Biochemist: The target is a type II toxin-antitoxin system RelE/ParE family toxin from Neolewinella: MPTFALNKMELPVTASVEVCWLEIDGSAPFVDFTARMEKSGKRSDLVKLSVLFEEIAHGRQLPRNALKELKGVPAEDDWREYELRKNQIRVYFFLIPPDNNIVVMGEFKKKDKEQRKNITKFREIKAAFKAAYLRGELEEE

The starting nanobody, numbered sequentially rather than by an antibody scheme, is: EVQLVESGGGLVQTGDSLRLSCAASGSNVSGYLMAWFRQAPGKQRELVARVSSSGGTSYADFAKVRFTISRDTAKQTVYLQMSSLRPEDTAVYYCAVFMLTIFYWGQGTQVTVSS

In silico complex, binder last:
Amino acid sequence: MPTFALNKMELPVTASVEVCWLEIDGSAPFVDFTARMEKSGKRSDLVKLSVLFEEIAHGRQLPRNALKELKGVPAEDDWREYELRKNQIRVYFFLIPPDNNIVVMGEFKKKDKEQRKNITKFREIKAAFKAAYLRGELEEE
Amino acid sequence: EVQLVESGGGLVQTGDSLRLSCAASGSNVSGYLMAWFRQAPGKQRELVARVSSSGGTSYADFAKVRFTISRDTAKQTVYLQMSSLRPEDTAVYYCAVFMLTIFYWGQGTQVTVSS
């Protein structure tokens, strides 16, 4: 079974919303993604992405071109799924009600087919995480 | 703006130990994840270890047994204790801090392990 840990994203003063990124068996897909984007010359997009996370943490509504709720979540699953957008960067996170946002992974979108594969992977990770969460088997970072 | 300065690198022999230090200045880094990466010639930079603001640690597979990351928040310093060094550990070691979505990097310190 995968081991999961949550790492709080240190943000400016937040009203009531937390943002964390997910660690899986010691791997940190979101952190690793940001390192790859920086190496490929996308640091300015990452800076703008951090502004969007600050807006989320303050509870502000984002434009539809920046944040999209993913469809296809079963009715019985109240953990909503989201895609944060900045240029070609896509970041996938889910919400543990009422206010804990769990960032799982990012991608540099080139083709819809590859994006669909990454969303499937995101959902597999979420399902495994939720199973561990419900068993009380999480490490908080 | 944050500045990271690594120290403790050098030339050592197989089996030796080294302790790398990274001092942060210009900003308070106590609330952020810090990490060590390394880059051997002709290879991509790879994670060695990271430590969260709460003290939780994580390691790459090659580092799990032989390396220990730690931090001293009062001194704004992160350490990498390396034991049982091997020639394949030869690399430039970089200290990094992860602030929101951005890594900030030190200049790096060379570690060379001879047989």

Structural biologist: Every structure and every effect on binding here is computed rather than measured, reflecting how a structure prediction model judges the interface.

Biochemist: The first step is T101V in CDR3. The binder's threonine touches target F30, L46, L49, S50 and F53, and hydrogen-bonds to the L46 backbone. Is binding increased, decreased or unchanged?

Structural biologist: Decreased, in the prediction, and no reliable pose emerges. Valine has a similar shape but no hydroxyl, so losing the hydrogen bond is the likely cost.

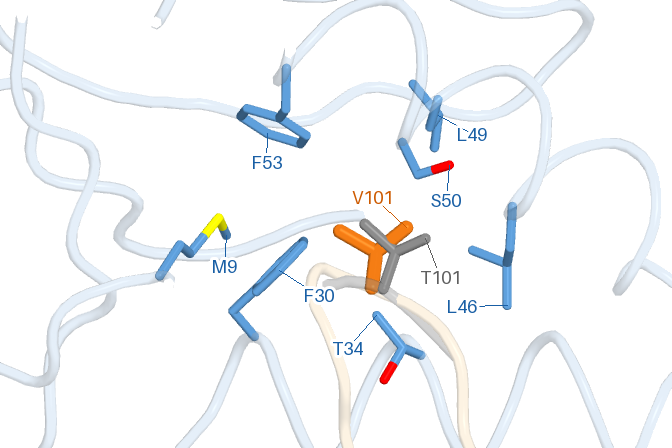
T101V, with the old side chain gray, the new one orange, and target residues including F30, L46 and F53 blue. In every panel, a dashed line is a polar contact in that particular model; the description keeps to bonds found in a majority of the models.

Biochemist: In CDR2, R50 hydrogen-bonds to the backbone of target G26. Does R50K damage binding?

Structural biologist: It does; predicted binding suffers, and the binder's placement becomes uncertain. Lysine keeps the positive charge, which suggests that charge alone is not enough here.

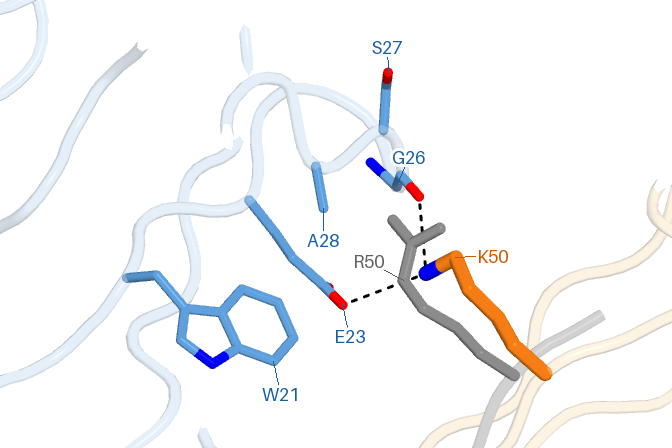
R50K beside target G26, S27 and A28.

Biochemist: F98 in CDR3 rests against target F30, V31 and T34. Might F98M be expected to bind more poorly?

Structural biologist: Yes, much poorer binding is expected, with no dependable pose. Methionine is hydrophobic too, but its flexible chain probably cannot replace a broad, rigid ring against this helix.

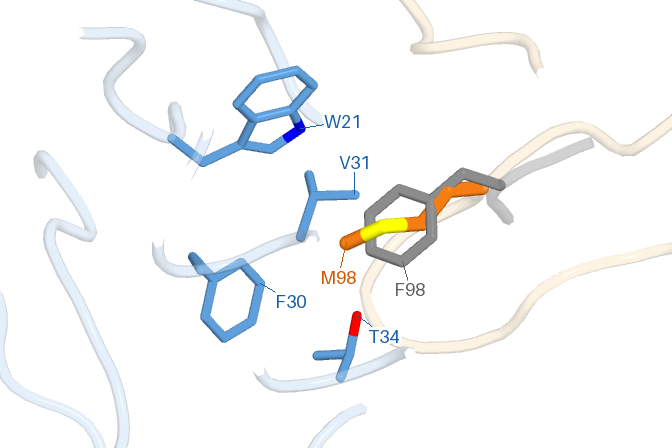
F98M with target W21, F30, V31 and T34.

Biochemist: G56 in CDR2 only grazes target E141. With G56S, does the binder become less sticky?

Structural biologist: No, it is predicted to be about equally sticky. Serine just brushes target E23 and E141, apparently adding little, although binder F98 picks up target W21. The working design keeps glycine.

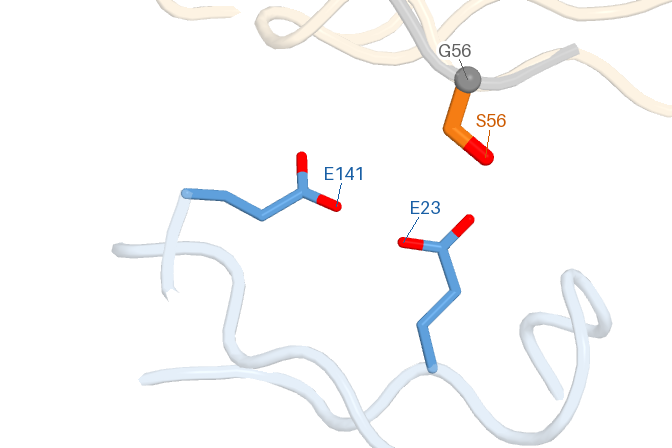
G56S near target E23 and E141, with the old binder laid onto the new pose.

Biochemist: L100 in CDR3 contacts target M9, L11, S50 and E54. How would you classify the effect of L100D on binding?

Structural biologist: As a predicted increase. Aspartate still touches target M9 and hydrogen-bonds to the E10 backbone, while binder F98 gains target W21. This target loop seems to reward a hydrogen-bond acceptor over hydrophobic bulk. L100D enters the working design.

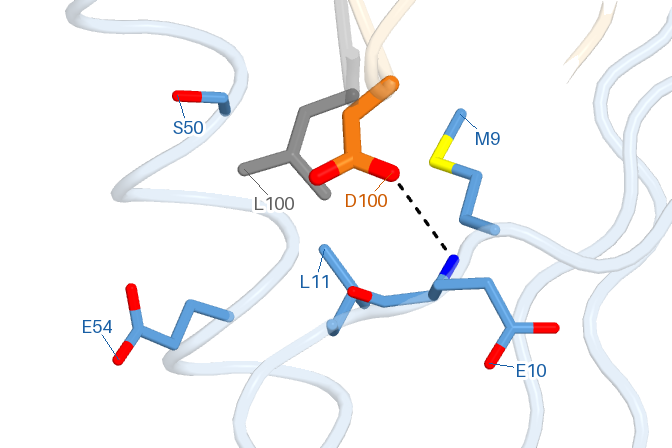
L100D among target M9, E10, L11, S50 and E54.

Biochemist: Does D100Y, replacing that aspartate against target M9 and the E10 backbone, harm binding?

Structural biologist: It does; modelled binding weakens. Tyrosine lies against target E10, L11, P12 and S50, but that packing apparently cannot repay the lost backbone hydrogen bond.

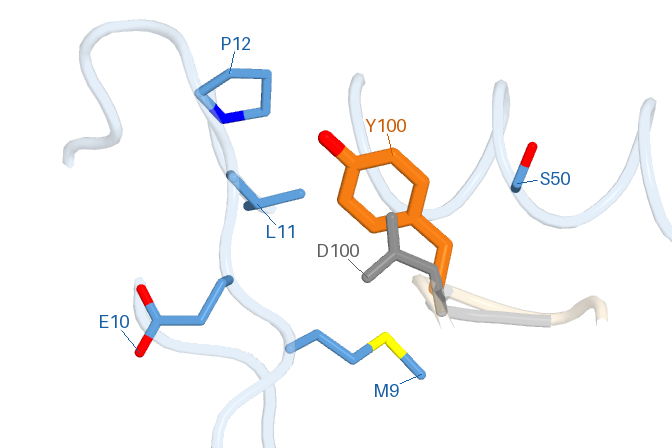
D100Y with target M9, E10, L11, P12 and S50.

Biochemist: F103 in CDR3 sits against target V31 and A35, and its backbone hydrogen-bonds to target R43. Should we expect poorer binding from F103L?

Structural biologist: Yes, poorer binding is expected. Leucine keeps the A35 and R43 interactions but no longer reaches V31. That gap probably outweighs a new contact between binder S58 and target G26.

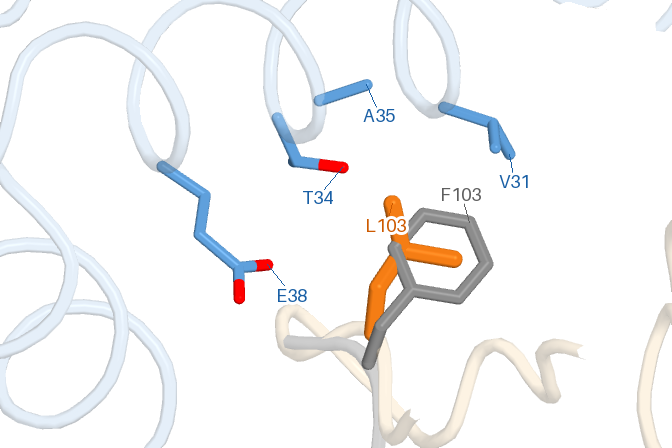
F103L facing target V31, T34, A35 and E38.

Biochemist: L33 in CDR1 touches target W21 and V31. Does L33H make the binder less sticky?

Structural biologist: Yes, less sticky, by the prediction. Histidine retains W21 but loses V31, and a polar ring is probably a poorer match for this hydrophobic patch.

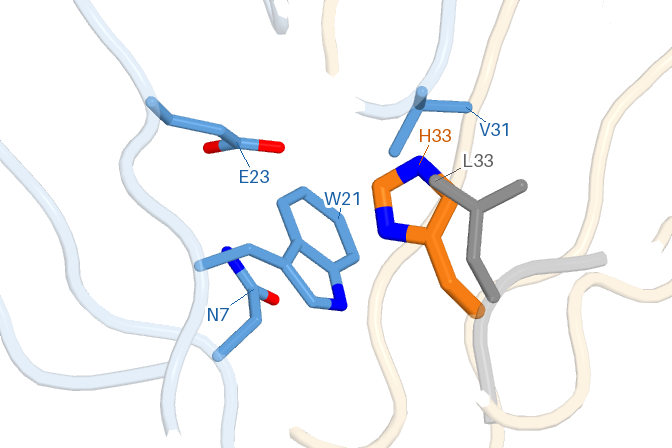
L33H near target N7, W21, E23 and V31.

Biochemist: S52 in CDR2 scarcely reaches target N7 and E23. Does S52T raise binding, lower it or leave it unchanged?

Structural biologist: Computed binding is essentially unchanged. Threonine meets target W21 and E23 and hydrogen-bonds to E23, so the contacts don't explain the lack of gain. Serine stays.

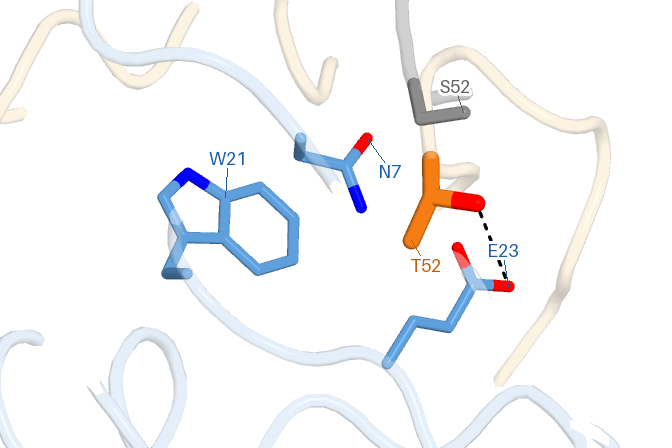
S52T beside target N7, W21 and E23.

Biochemist: Binder D100 still touches target M9 and bonds to the E10 backbone. Is D100K damaging?

Structural biologist: It is; predicted binding suffers. Lysine contacts target M9, L11 and S50 and even forms a salt bridge with E54. Its side chain cannot accept a hydrogen bond from the backbone, however, and that seems to matter more than pairing charges.

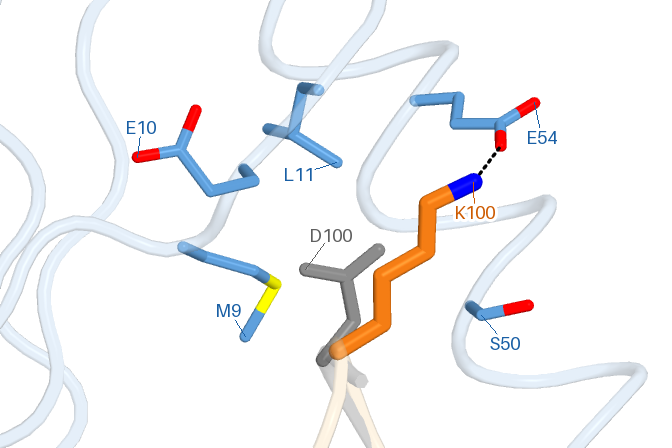
D100K with target M9, E10, L11, S50 and E54.

Biochemist: Y32 in CDR1 leans on target E10. Might Y32F bind more poorly?

Structural biologist: No; similar binding is expected. Phenylalanine makes the same contact, suggesting that the hydroxyl contributes little. The substitution is not carried forward.

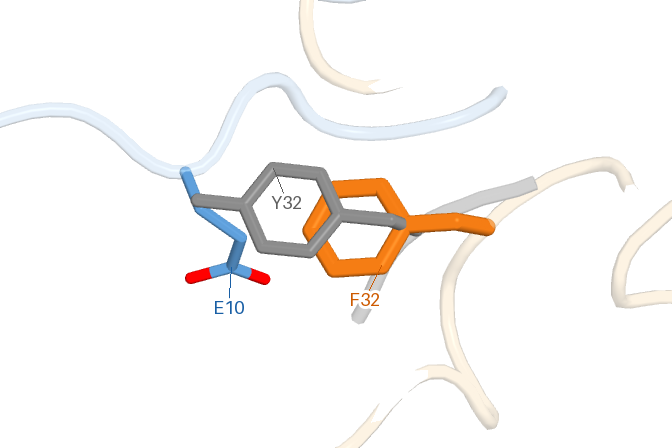
Y32F next to target E10.

Biochemist: Binder F98 now covers target W21, F30, V31 and T34. With F98R, is the binder less sticky?

Structural biologist: Yes, far less sticky in the model, which cannot place it with confidence. Burying a charge against this largely nonpolar surface is probably costly, as is losing the aromatic ring.

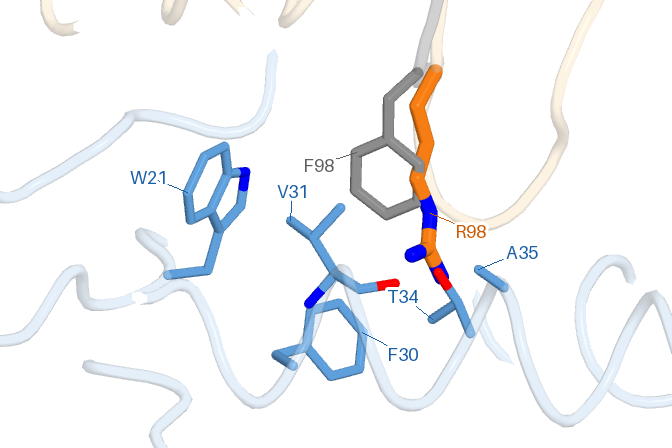
F98R near target W21, F30, V31 and T34, with the variant laid onto the earlier design's pose.

Biochemist: F103Y adds a hydroxyl to the binder ring that touches target V31 and A35. Is binding increased, decreased or unchanged?

Structural biologist: Sharply decreased, according to the prediction. There is no trustworthy pose to inspect, but the hydroxyl may find neither room nor a hydrogen-bond partner against the helix.

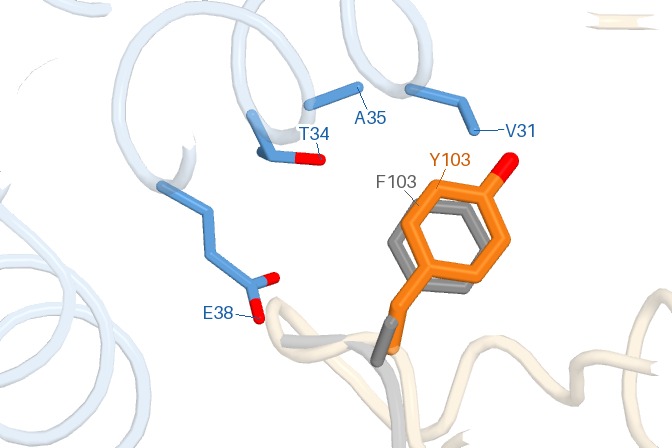
F103Y facing target V31, T34, A35 and E38.

Biochemist: Y32L replaces the binder's ring against target E10 with a smaller, branched side chain. Does that damage binding?

Structural biologist: It doesn't; predicted binding improves. Leucine still touches E10, and the gains lie elsewhere: binder R50 meets target A28, binder D100 settles against target E10, and the backbone of binder F103 hydrogen-bonds to target E38. Less bulk may let the loops seat more closely. Y32L joins L100D in the working design.

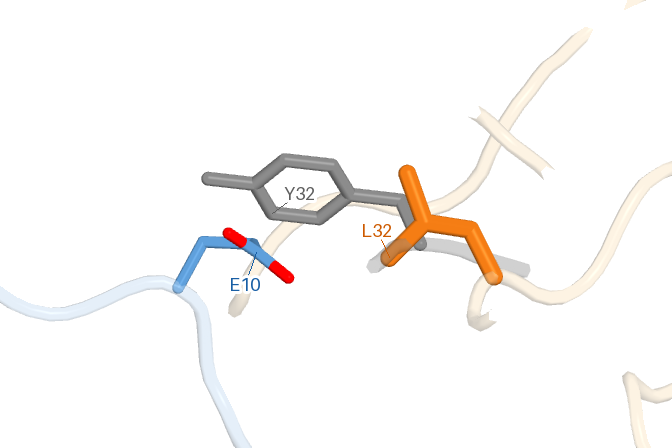
Y32L next to target E10.

Biochemist: Binder T101 nestles among target F30, L49, S50 and F53, bonded to the L46 backbone. Would you expect T101I to bind more poorly?

Structural biologist: Yes, far poorer binding is expected. Isoleucine touches all those residues and target M9, but cannot make the hydrogen bond. Binder D100 also loses its hold on target E10, and binder R50 leaves target A28. Together with valine, this points to a need for the hydroxyl, and the extra bulk may unseat neighbouring contacts.

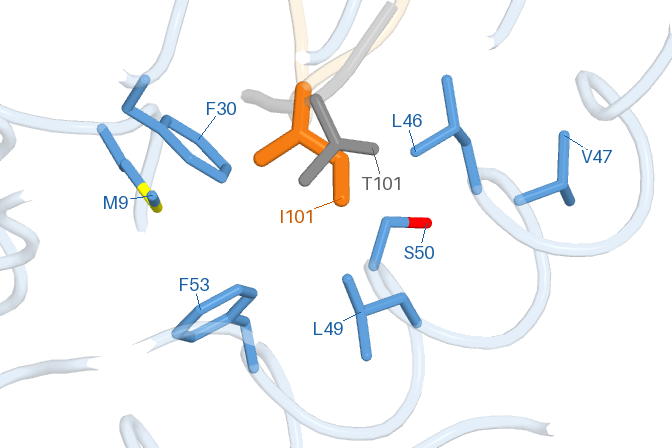
T101I among target M9, F30, L46, L49, S50 and F53.

Biochemist: I102 in CDR3 lies along target R43, L46 and V47. Does I102P leave the binder less sticky?

Structural biologist: Yes, it is predicted to be much less sticky, with no convincing pose. Proline offers less hydrophobic reach and restricts the backbone, which could distort the loop between binder T101 and F103.

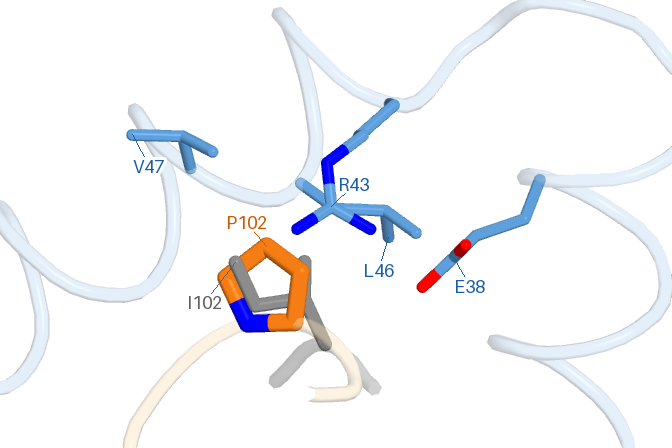
I102P near target E38, R43, L46 and V47, with the variant laid onto the earlier design's pose.

Biochemist: Binder D100 now rests on target E10 and bonds to its backbone. How would you classify D100L, which restores the starting residue?

Structural biologist: As a decrease in computed binding. The binder adopts a different pose, with leucine against target M9, F30, T34, L46, L49, S50 and F53, and its backbone bonded to S50. Binder T101 previously occupied much of that pocket, so aspartate may help hold the loop in register.

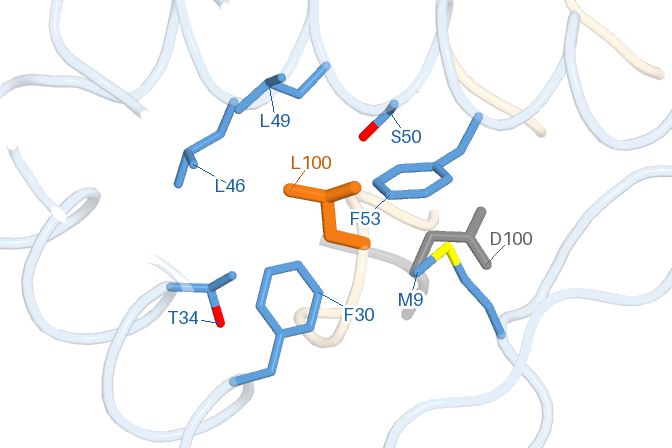
D100L with target M9, F30, T34, L46, L49, S50 and F53.

Biochemist: Binder R50 bonds to the backbone of target G26, touches A28 and forms a salt bridge with D32. Does R50Y hurt binding?

Structural biologist: It doesn't; modelled binding improves. Tyrosine spreads across target S27, A28, V31 and D32, hydrogen-bonding to D32 and the A28 backbone. A ring with a polar tip seems to suit this junction of loop and helix better than a positive charge. R50Y is kept.

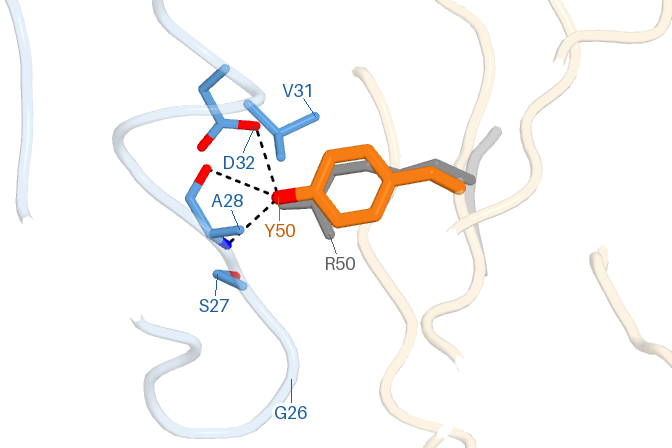
R50Y against target G26, S27, A28, V31 and D32.

Biochemist: Which design comes out best overall?

Structural biologist: The one carrying Y32L, R50Y and L100D, which has a confidently modelled interface and is predicted to bind far better than the start: EVQLVESGGGLVQTGDSLRLSCAASGSNVSGLLMAWFRQAPGKQRELVAYVSSSGGTSYADFAKVRFTISRDTAKQTVYLQMSSLRPEDTAVYYCAVFMDTIFYWGQGTQVTVSS

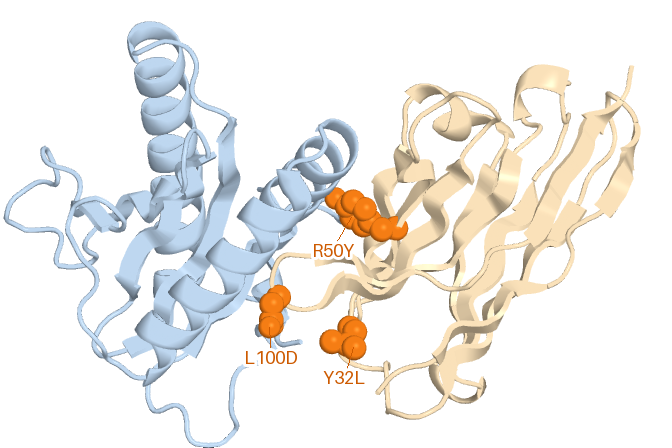
The whole final complex, with the target pale blue, the binder pale orange, and side chains that differ from the start as orange spheres.

Biochemist: What does this target want from a binder?

Structural biologist: The predictions favor an interface built around CDR3, with hydrophobic packing anchored by hydrogen bonds to the target's backbone. They prefer phenylalanine at 98 over target W21, F30, V31 and T34, isoleucine at 102 along target R43, L46 and V47, and phenylalanine at 103 against target V31 and A35. The polar anchors are aspartate at 100 for the backbone of target E10 and threonine at 101 for that of target L46.

Around that core, they favor leucines at binder positions 32 and 33 and tyrosine at 50, which both packs and hydrogen-bonds. Binder positions 52 and 56 tolerate the small substitutions tried, without benefit. Framework residues Q44, E46, L47 and W105 also meet the target in the final model, although no step tests them.

The predictions argue against methionine or arginine at 98, leucine or tyrosine at 103, proline at 102, histidine at 33 and lysine at 50. They also disfavor trading the hydrogen bonds at 100 and 101 for more packing or, at 100, a salt bridge. Within this CDR3, even a conservative substitution can carry a large predicted cost.